# Side-chain recognition between a minibinder and RteC

The target is the RteC protein of Bacteroidales, or possibly one domain of it: MNHIHQISEDLNTLIQEKELEISDVIKDVPQIVLLLEEGFLKLKKEVSAYTFPSKLEEIRFFKETKPKLFSKLIYLRKIYQIELNLPVSNYSTVQSYFEKEHDHINLFCSKNADFIQYYRSGKTILDEYYFLRGRNEMELNLESFYFERDPLFSTNFDFKVAKLLANDMLAAYLNCRLLNLKHQFDNNQTLGLFSKEKWTDKKVALVELIYSIHSAESVNSGNIELKTLASLFEKMFNVDLSDLYHVYLEIRGRKGDRTVYLNKLINALINRMNEADSK

The starting binder has 69 residues: GEREKKLKEIQKLFDKAFKLDMKSFFKAQSFIFNTFGNSPESVKLVDKVMEPVSPIIYGALEKAAEAIL

Structure prediction before any mutation:
């Protein structure tokens, strides 16, 4: 077993162990990235001085071995960035944030469609141009550090494979985050129906109160429908107010006091204040 | 009382039906991608494994929660 293969397998084993330990991306990923970068520096030193026994072995390293390992580093750095920049906002904004990252993946796929088809179909006819060191680039590489590439540790397309493999992992990550976001939203909507407070006076008293608040325009300067206001009290006190109007007609039709409950509230408040003054 | 106890029971059922946690995701992703390779098909497998509850079961839990009110 050659030294390059052993270093690559040790790094792969380390990555697989660390992947299983991640539970909080912001907390757990930075240490893993540092270990991977350290392992890649070691691999780079060994590969840069290494003469492969054959072209086939060099192609296997730059087409398969290096991109598989490097894709993990790309992926972990990207999900860390995504979580670090996650907006604290409503469902729609956070959903759009994750979907924008999907759009970046889709743009990569459309821009590189011919190469992706080549790679995923298992073709080899262009491997000597794509995956051997020291070959001319077939097109301008606009990556931010193409001039800083080490020609002894990179090929024309090894990074593109690594990014393709990272994007598959990232797509699964984004799908999980979107699903989690939807479930959190749906659960909050359902649980918002569960108030433990209950109205213990008569229903007619609550209806008197609701109509009084609405008529006084105390909510949204009067810019609220009576039905909407009533539904807020239904949720707050777990009470059925579907008969709201009929109960109001009963109050309006009283031959005696139409404001029995409001008068009770006035007296209760005044008594509370009088008791405090007497102490 | 009785209503508060039922609400807590329903919350526990939602928690059991909802299985999306990040540790489980990273385990599933690691297993599937290391076993079957990186591909759109492997992405679909992770998505399927991470689906916590069928829409029918989730809808039934939502209706049960509404009926308490």
């Amino acid at each position: 077993m050659n030294h390059i293969h052993q270093i690559s397998e040790d790094l792969n084993t380390l990555i697989q162990e660390k992947e299983l330990e991640i539970s909080d991306v912001i907390k757990d990923v930075p240490q893993i990235v540092l270990l991977l970068e350290e392992g890649f520096l070691k691999l780079k030193k060994e590969v840069s001085a290494y003469t492969f026994p054959s072209k086939l072995e060099e192609i296997r390293f730059f087409k398969e071995t290096k991109p598989k390992l490097f894709s993990k580093l790309i992926y972990l750095r990207k999900i860390y960035q995504i979580e670090l920049n996650l907006p604290v906002s409503n469902y729609s904004t956070v959903q759009s944030y994750f979907e924008k990252e999907h759009d970046h993946i889709n743009l990569f796929c459309s821009k590189n469609a011919d190469f992706i088809q080549y790679y995923r179909s298992g073709k080899t006819i262009l491997d000597e141009y794509y995956f051997l060191r020291g070959r001319n680039e077939m097109e301008l590489n606009l990556e931010s550090f193409y001039f800083e590439r080490d020609p002894l540790f990179s090929t024309n397309f090894d990074f593109k494979v690594a990014k393709l493999l990272a994007n598959d992992m990232l797509a699964a990550y984004l799908n999980c985050r979107l699903l989690n976001l939807k479930h959190q939203f749906d659960n909050n909507q359902t649980l918002g129906l569960f108030s433990k407070e209950k109205w213990t006076d008569k229903k007619v008293a609550l209806v008197e109160l609701i109509y009084s608040i609405h008529s006084a325009e105390s909510v949204n300067s009067g810019n609220i429908e009576l039905k909407t206001l009533a539904s807020l009290f239904e949720k707050m006190f777990n009470v059925d107010l579907s008969d709201l109007y009929h109960v109001y007609l009963e109050i309006r039709g009283r031959k005696g006091d139409r404001t029995v409950y409001l008068n009770k509230l006035i007296n209760a408040l005044i008594n509370r204040m009088n008791e405090a003054d007497s102490k | 009382g009785e209503r508060e106890k039922k609400l807590k029971e329903i919350q526990k059922l939602f928690d059991k039906a909802f299985k999306l946690d990040m540790k489980s995701f990273f385990k599933a992703q690691s297993f599937i991608f290391n076993t079957f390779g990186n591909s759109p098909e492997s992405v679909k497998l992770v998505d399927k494994v991470m689906e916590p509850v069928s829409p029918i079961i989730y809808g039934a839990l939502e209706k049960a929660a509404e009926a308490i009110l």

The site is largely helical. Target residues from L165 to F194 form a long surface of mixed polarity, joined by Y75, I79, R120 and the segment from Q16 to V25. The binder lays two helices and their connecting loop against it.

All structures and binding outcomes here come from computation, with nothing measured. Each trial makes one mutation in the parent sequence, the best design up to that point.

## The edges of the interface

Trial 1 assesses F18Q, and the variant is predicted to bind about as strongly as the parent sequence. In the binder's first helix, F18 rests against target H183, whereas the glutamine finds no lasting partner. That ring contact appears to add little, and the mutation is not kept.

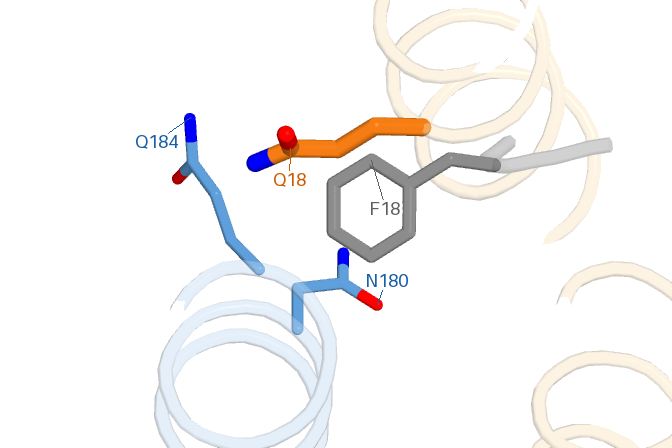
F18Q near target N180 and Q184, with the old side chain gray, the new one orange and target residues blue. Dashes in these pictures mark polar contacts in a single prediction; the text counts only contacts that most of the models share.

In trial 2, the A65V variant shows essentially unchanged predicted binding. Binder A65, late in the second helix, touches target F194. Valine offers more nonpolar surface but makes no consistent contact with it, and alanine stays.

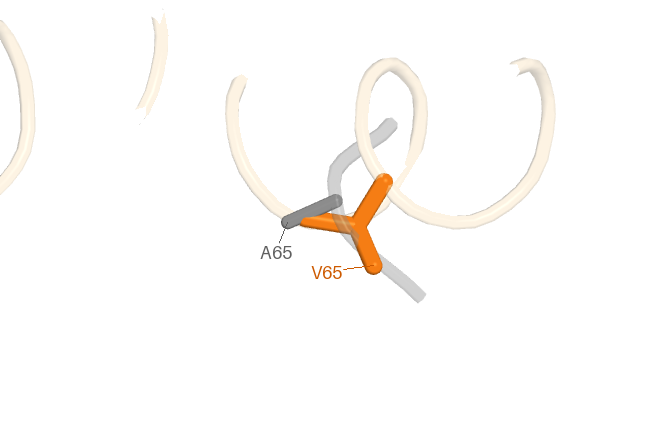
A65V, with the old binder overlaid on the new pose and no target residue close enough to draw.

Following R3K in trial 3, the binder is expected to hold the target about as tightly as before. R3, at the start of the first helix, only grazes target S195 and N238. Lysine preserves the positive charge and has no regular partner, so little seems to be at stake. R3 remains.

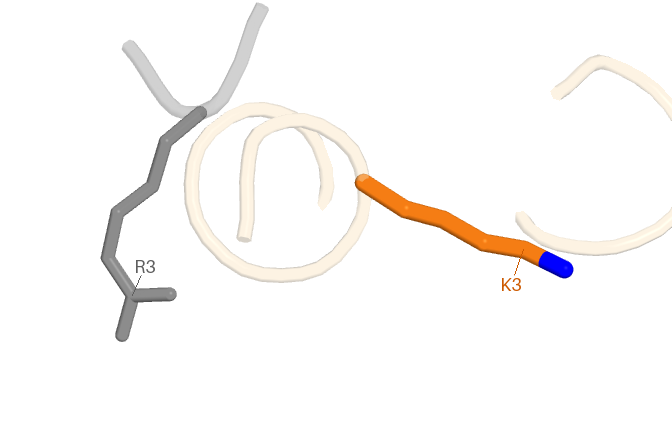
R3K, with the old binder overlaid on the new pose and no target residue within drawing range.

## The first helix against the helical surface

When F25W is introduced in trial 4, modelled binding holds steady. Either ring lies against target A172, Y173 and C176. Nearby, binder F33 gains target A172, while binder M22 and Q29 lose packing against target Y173 and M169, respectively. The larger indole seems to be accommodated without net benefit, and F25 is retained.

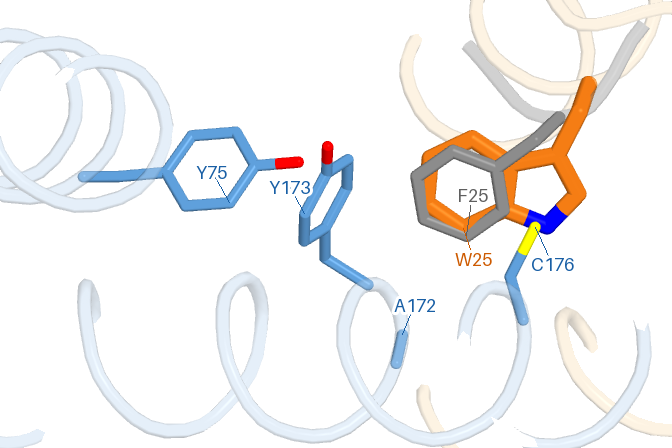
F25W among target Y75, A172, Y173 and C176.

Trial 5 examines L20T, which is predicted to bind about as well as the parent sequence. The binder's leucine contacts target L179 and N180. Threonine gives up L179 but still touches N180 and hydrogen-bonds to it through the backbone. The polar gain may offset the lost packing, and the mutation is not carried forward.

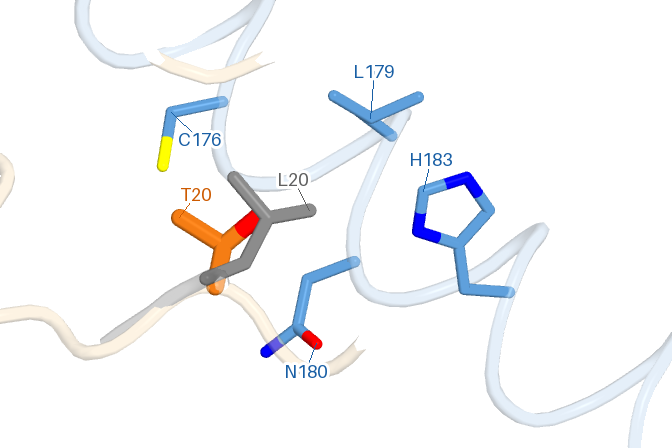
Binder L20T beside target C176, L179, N180 and H183.

In trial 6, the F33I variant shows better predicted binding. Near the end of the first helix, F33 lies against target D168 and M169, while isoleucine touches only M169. A compact aliphatic group plausibly suits the methionine without crowding the aspartate, whose charge favors water or polar partners.

Distant contacts change too, so the benefit need not be local. Binder F18 moves from target H183 to R177, and binder S54 and P55 meet target L179 and H183, respectively. Binder Q11 loses target L191, and binder L20 loses target N180. F33I enters the parent sequence.

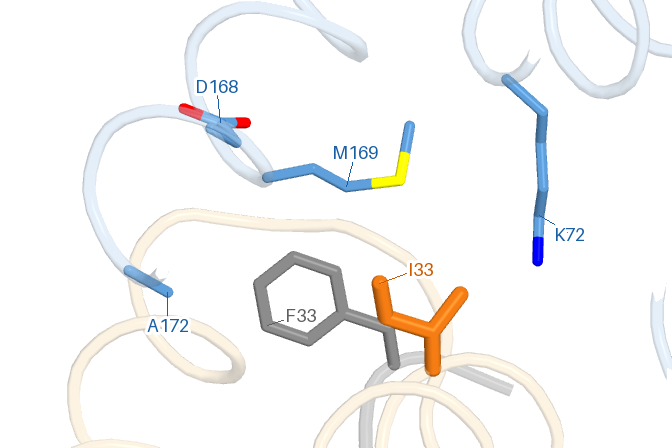
F33I with target K72, D168, M169 and A172.

## Charged residues along the rim

Following E62L in trial 7, the binder is expected to bind far less tightly. Glutamate and leucine at this second-helix position both touch target T190, but the binder shifts on the target. Its F14 loses target N187 and its F18 loses target R177 and N180, although its L20 gains target L179. The carboxylate may help set the binder's orientation, and E62 stays.

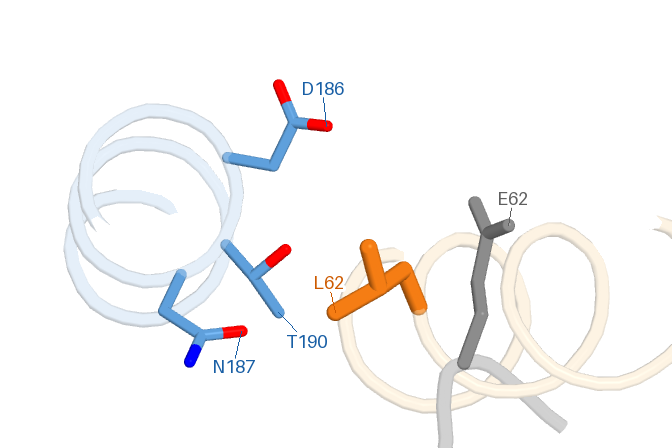
E62L near target D186, N187 and T190, with the old binder overlaid on the new pose.

When K19L is made in trial 8, computed binding stays about level. K19, in the first helix, brushes target loop residues S23 and D24, and leucine settles more fully against both. Nonpolar contact with such polar partners probably earns little, so the parent sequence is unchanged.

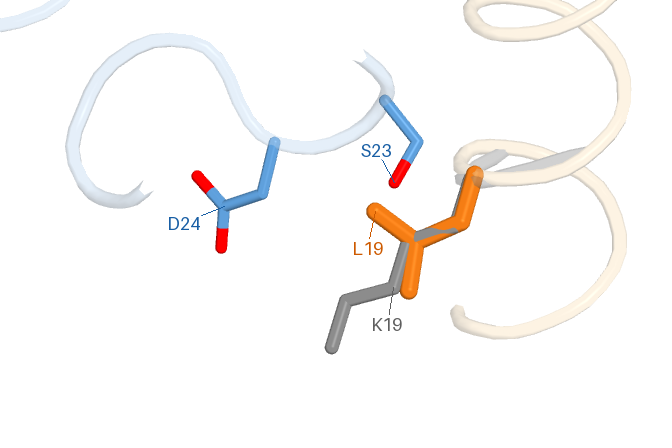
K19L beside target S23 and D24.

Trial 9 tests E62A, and the variant is predicted to bind far more weakly than the parent sequence. Alanine loses the contact with target T190, and the binder again shifts, shedding the same F14 and F18 contacts as with leucine while F18 returns to target H183. Since small and large nonpolar replacements both fare badly, glutamate's charge or polarity probably matters more than its size. E62 is retained.

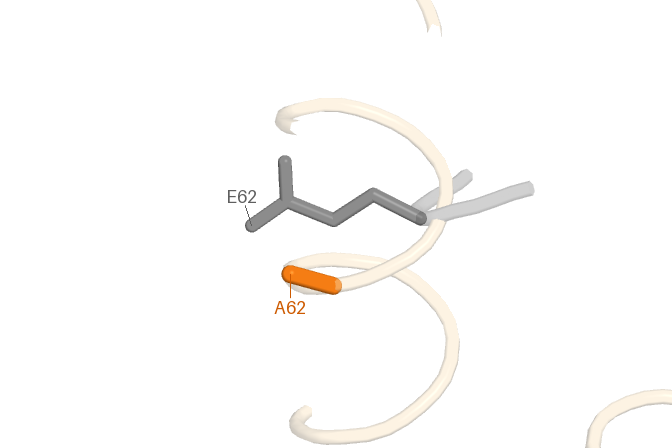
E62A, with the old binder overlaid on the new pose and no target residue near enough to show.

## The pocket between target I22, V25, I79 and Y173

In trial 10, the F26I variant shows much poorer predicted binding. From the first helix, F26 reaches target I22, V25, I79 and Y173, a hydrophobic cluster drawn from distant parts of the chain. With isoleucine, the binder cannot be placed reliably. A shorter, branched side chain may be unable to span the pocket, and the mutation is dropped.

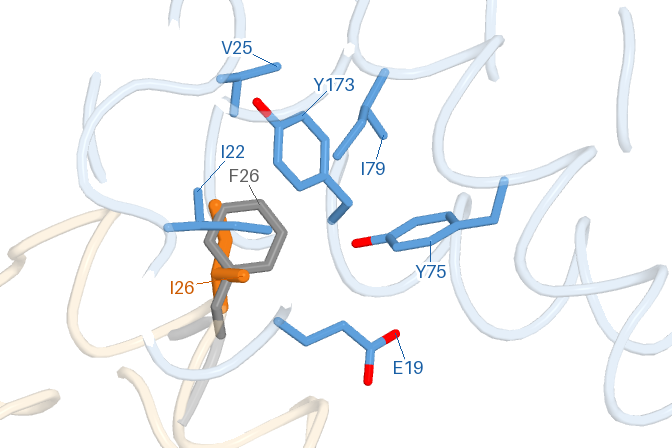
F26I with target E19, I22, V25, Y75, I79 and Y173.

Following F26E in trial 11, the binder is expected to hold the target far more loosely. No dependable bound arrangement emerges, so new contacts cannot be assigned. Burying a carboxylate among the ring's nonpolar neighbors would probably carry a heavy desolvation cost. F26 stays.

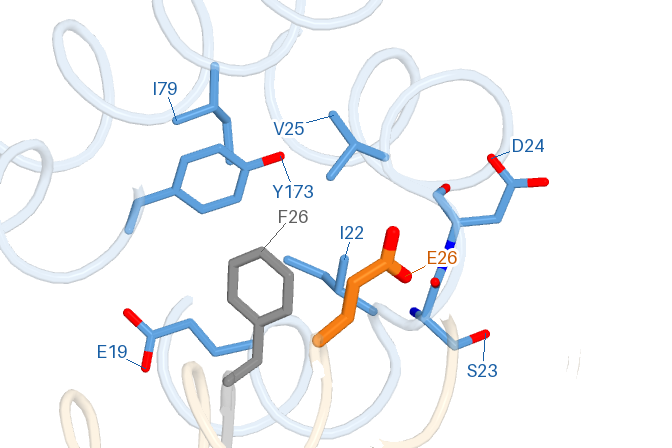
F26E overlaid on the earlier pose, with target E19, I22, S23, D24, V25, I79 and Y173.

When F26Y is introduced in trial 12, modelled binding declines sharply, and the binder's placement is again uncertain. Tyrosine adds only a hydroxyl, which may lack room or a hydrogen-bond partner. Together, the three replacements suggest a pocket that selects both phenylalanine's shape and its nonpolar character, and the parent sequence keeps it.

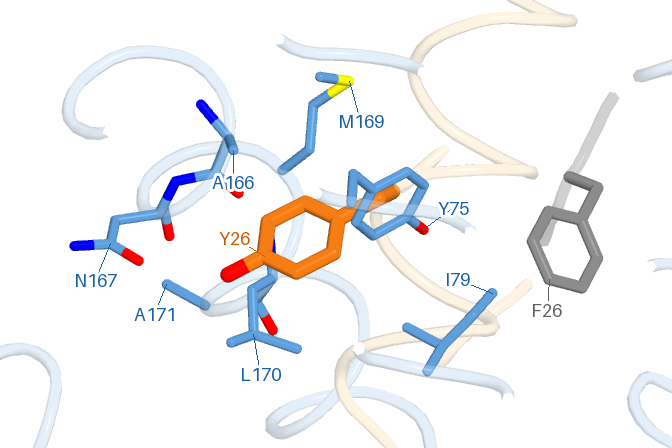
F26Y overlaid on the earlier pose, with target residues including Y75, I79, M169 and L170.

## The two ends of the second helix

Trial 13 assesses P40Y, which is predicted to bind much less strongly than the parent sequence. P40 opens the binder's second helix and leans on target R120, whereas the tyrosine variant has no trustworthy docked position. Proline's rigidity may organize the turn, or tyrosine may simply be too bulky. P40 remains.

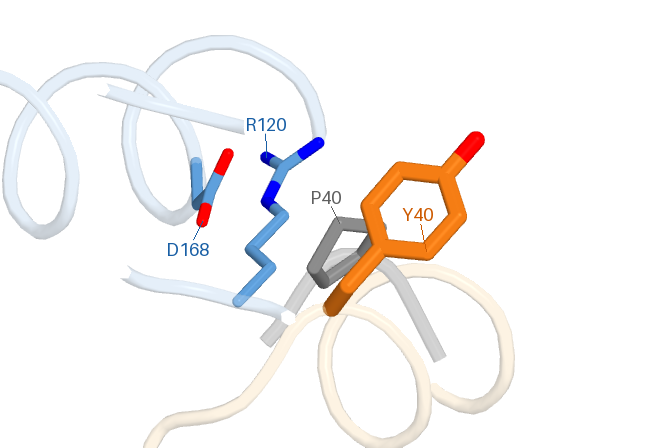
P40Y beside target R120 and D168.

In trial 14, the E66Q variant shows far poorer predicted binding. Binder E66 only skims target L191, and glutamine only skims L193, so local contacts do not explain the loss. Farther off, binder F18 trades target R177 for L179 and H183, while binder M22 loses R177 and binder S54 loses L179. Removing the charge may alter how the helices sit, and the mutation is set aside.

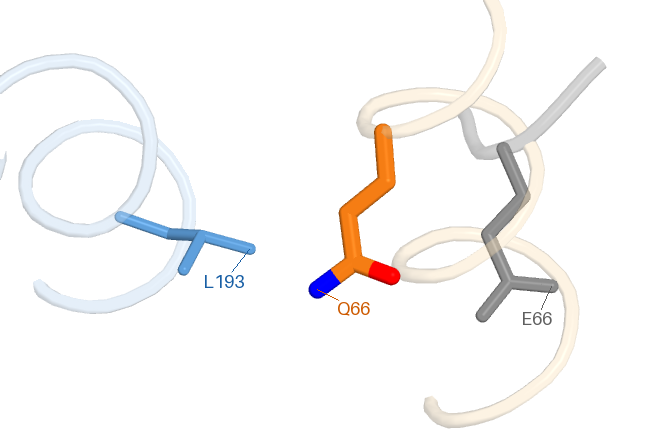
E66Q near target L193, with the old binder overlaid on the new pose.

## The middle of the first helix

Following F14Q in trial 15, the binder is expected to bind the target more tightly. Its F14 lies against target N187 and L191, whereas glutamine hydrogen-bonds to target N188. An amide can both donate and accept hydrogen bonds, and plausibly suits this asparagine-rich patch better than a ring does. The gain comes even though binder M22 loses target C176 and binder S30 loses its hydrogen bond to target E19. F14Q joins F33I in the parent sequence.

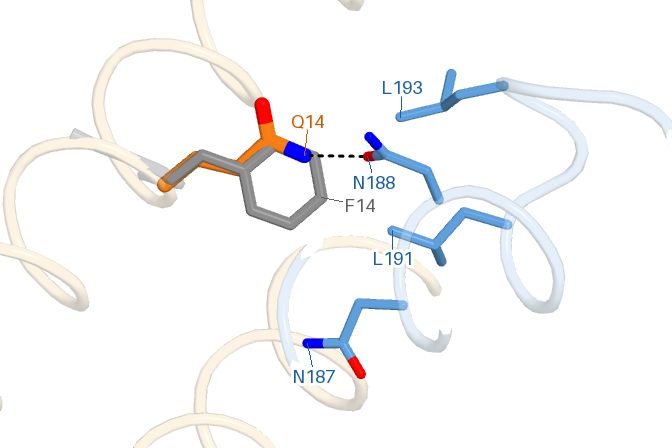
F14Q with target N187, N188, L191 and L193.

When M22F is introduced in trial 16, computed binding declines. Binder M22 contacts target S23, Y173 and R177. Phenylalanine keeps these and adds target V25, but neighboring binder K23 loses S23. Flexible methionine may fit this junction of loop and helix better than a rigid ring, and it is retained.

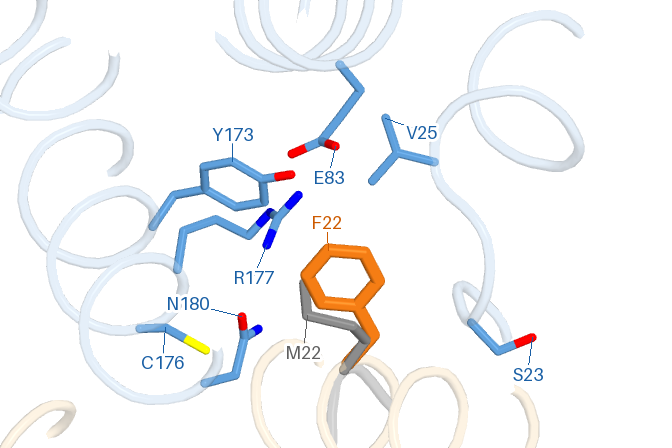
M22F among target S23, V25, E83, Y173, C176, R177 and N180.

## The interface as a whole

The best design is F14Q/F33I, predicted to bind far better than the start and modelled with a confident interface: GEREKKLKEIQKLQDKAFKLDMKSFFKAQSFIINTFGNSPESVKLVDKVMEPVSPIIYGALEKAAEAIL

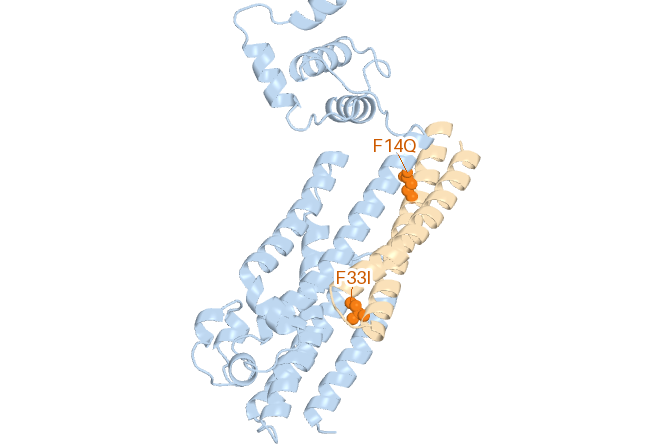
The final complex, with the target pale blue, the binder pale orange and side chains that differ from the start as orange spheres.

The predictions favor a hydrophobic center on the binder's first helix: phenylalanine at 26 for the pocket, isoleucine at 33 against target M169, methionine at 22, and either phenylalanine or tryptophan at 25. Toward the edges, they favor glutamine at 14 facing target N188, proline at 40, and glutamates at 62 and 66. Binder Q29, N34, D47 and Y58 hydrogen-bond to target Y75, Q16, N175 and N180, respectively, although no trial tests their importance.

Binder positions 3, 18, 19, 20 and 65 tolerate the replacements tried, without predicted gain. The changes to avoid, by these predictions, are a different shape or added polarity at 26, an aromatic ring at 22 or 40, and loss of the acidic side chain at 62 or 66.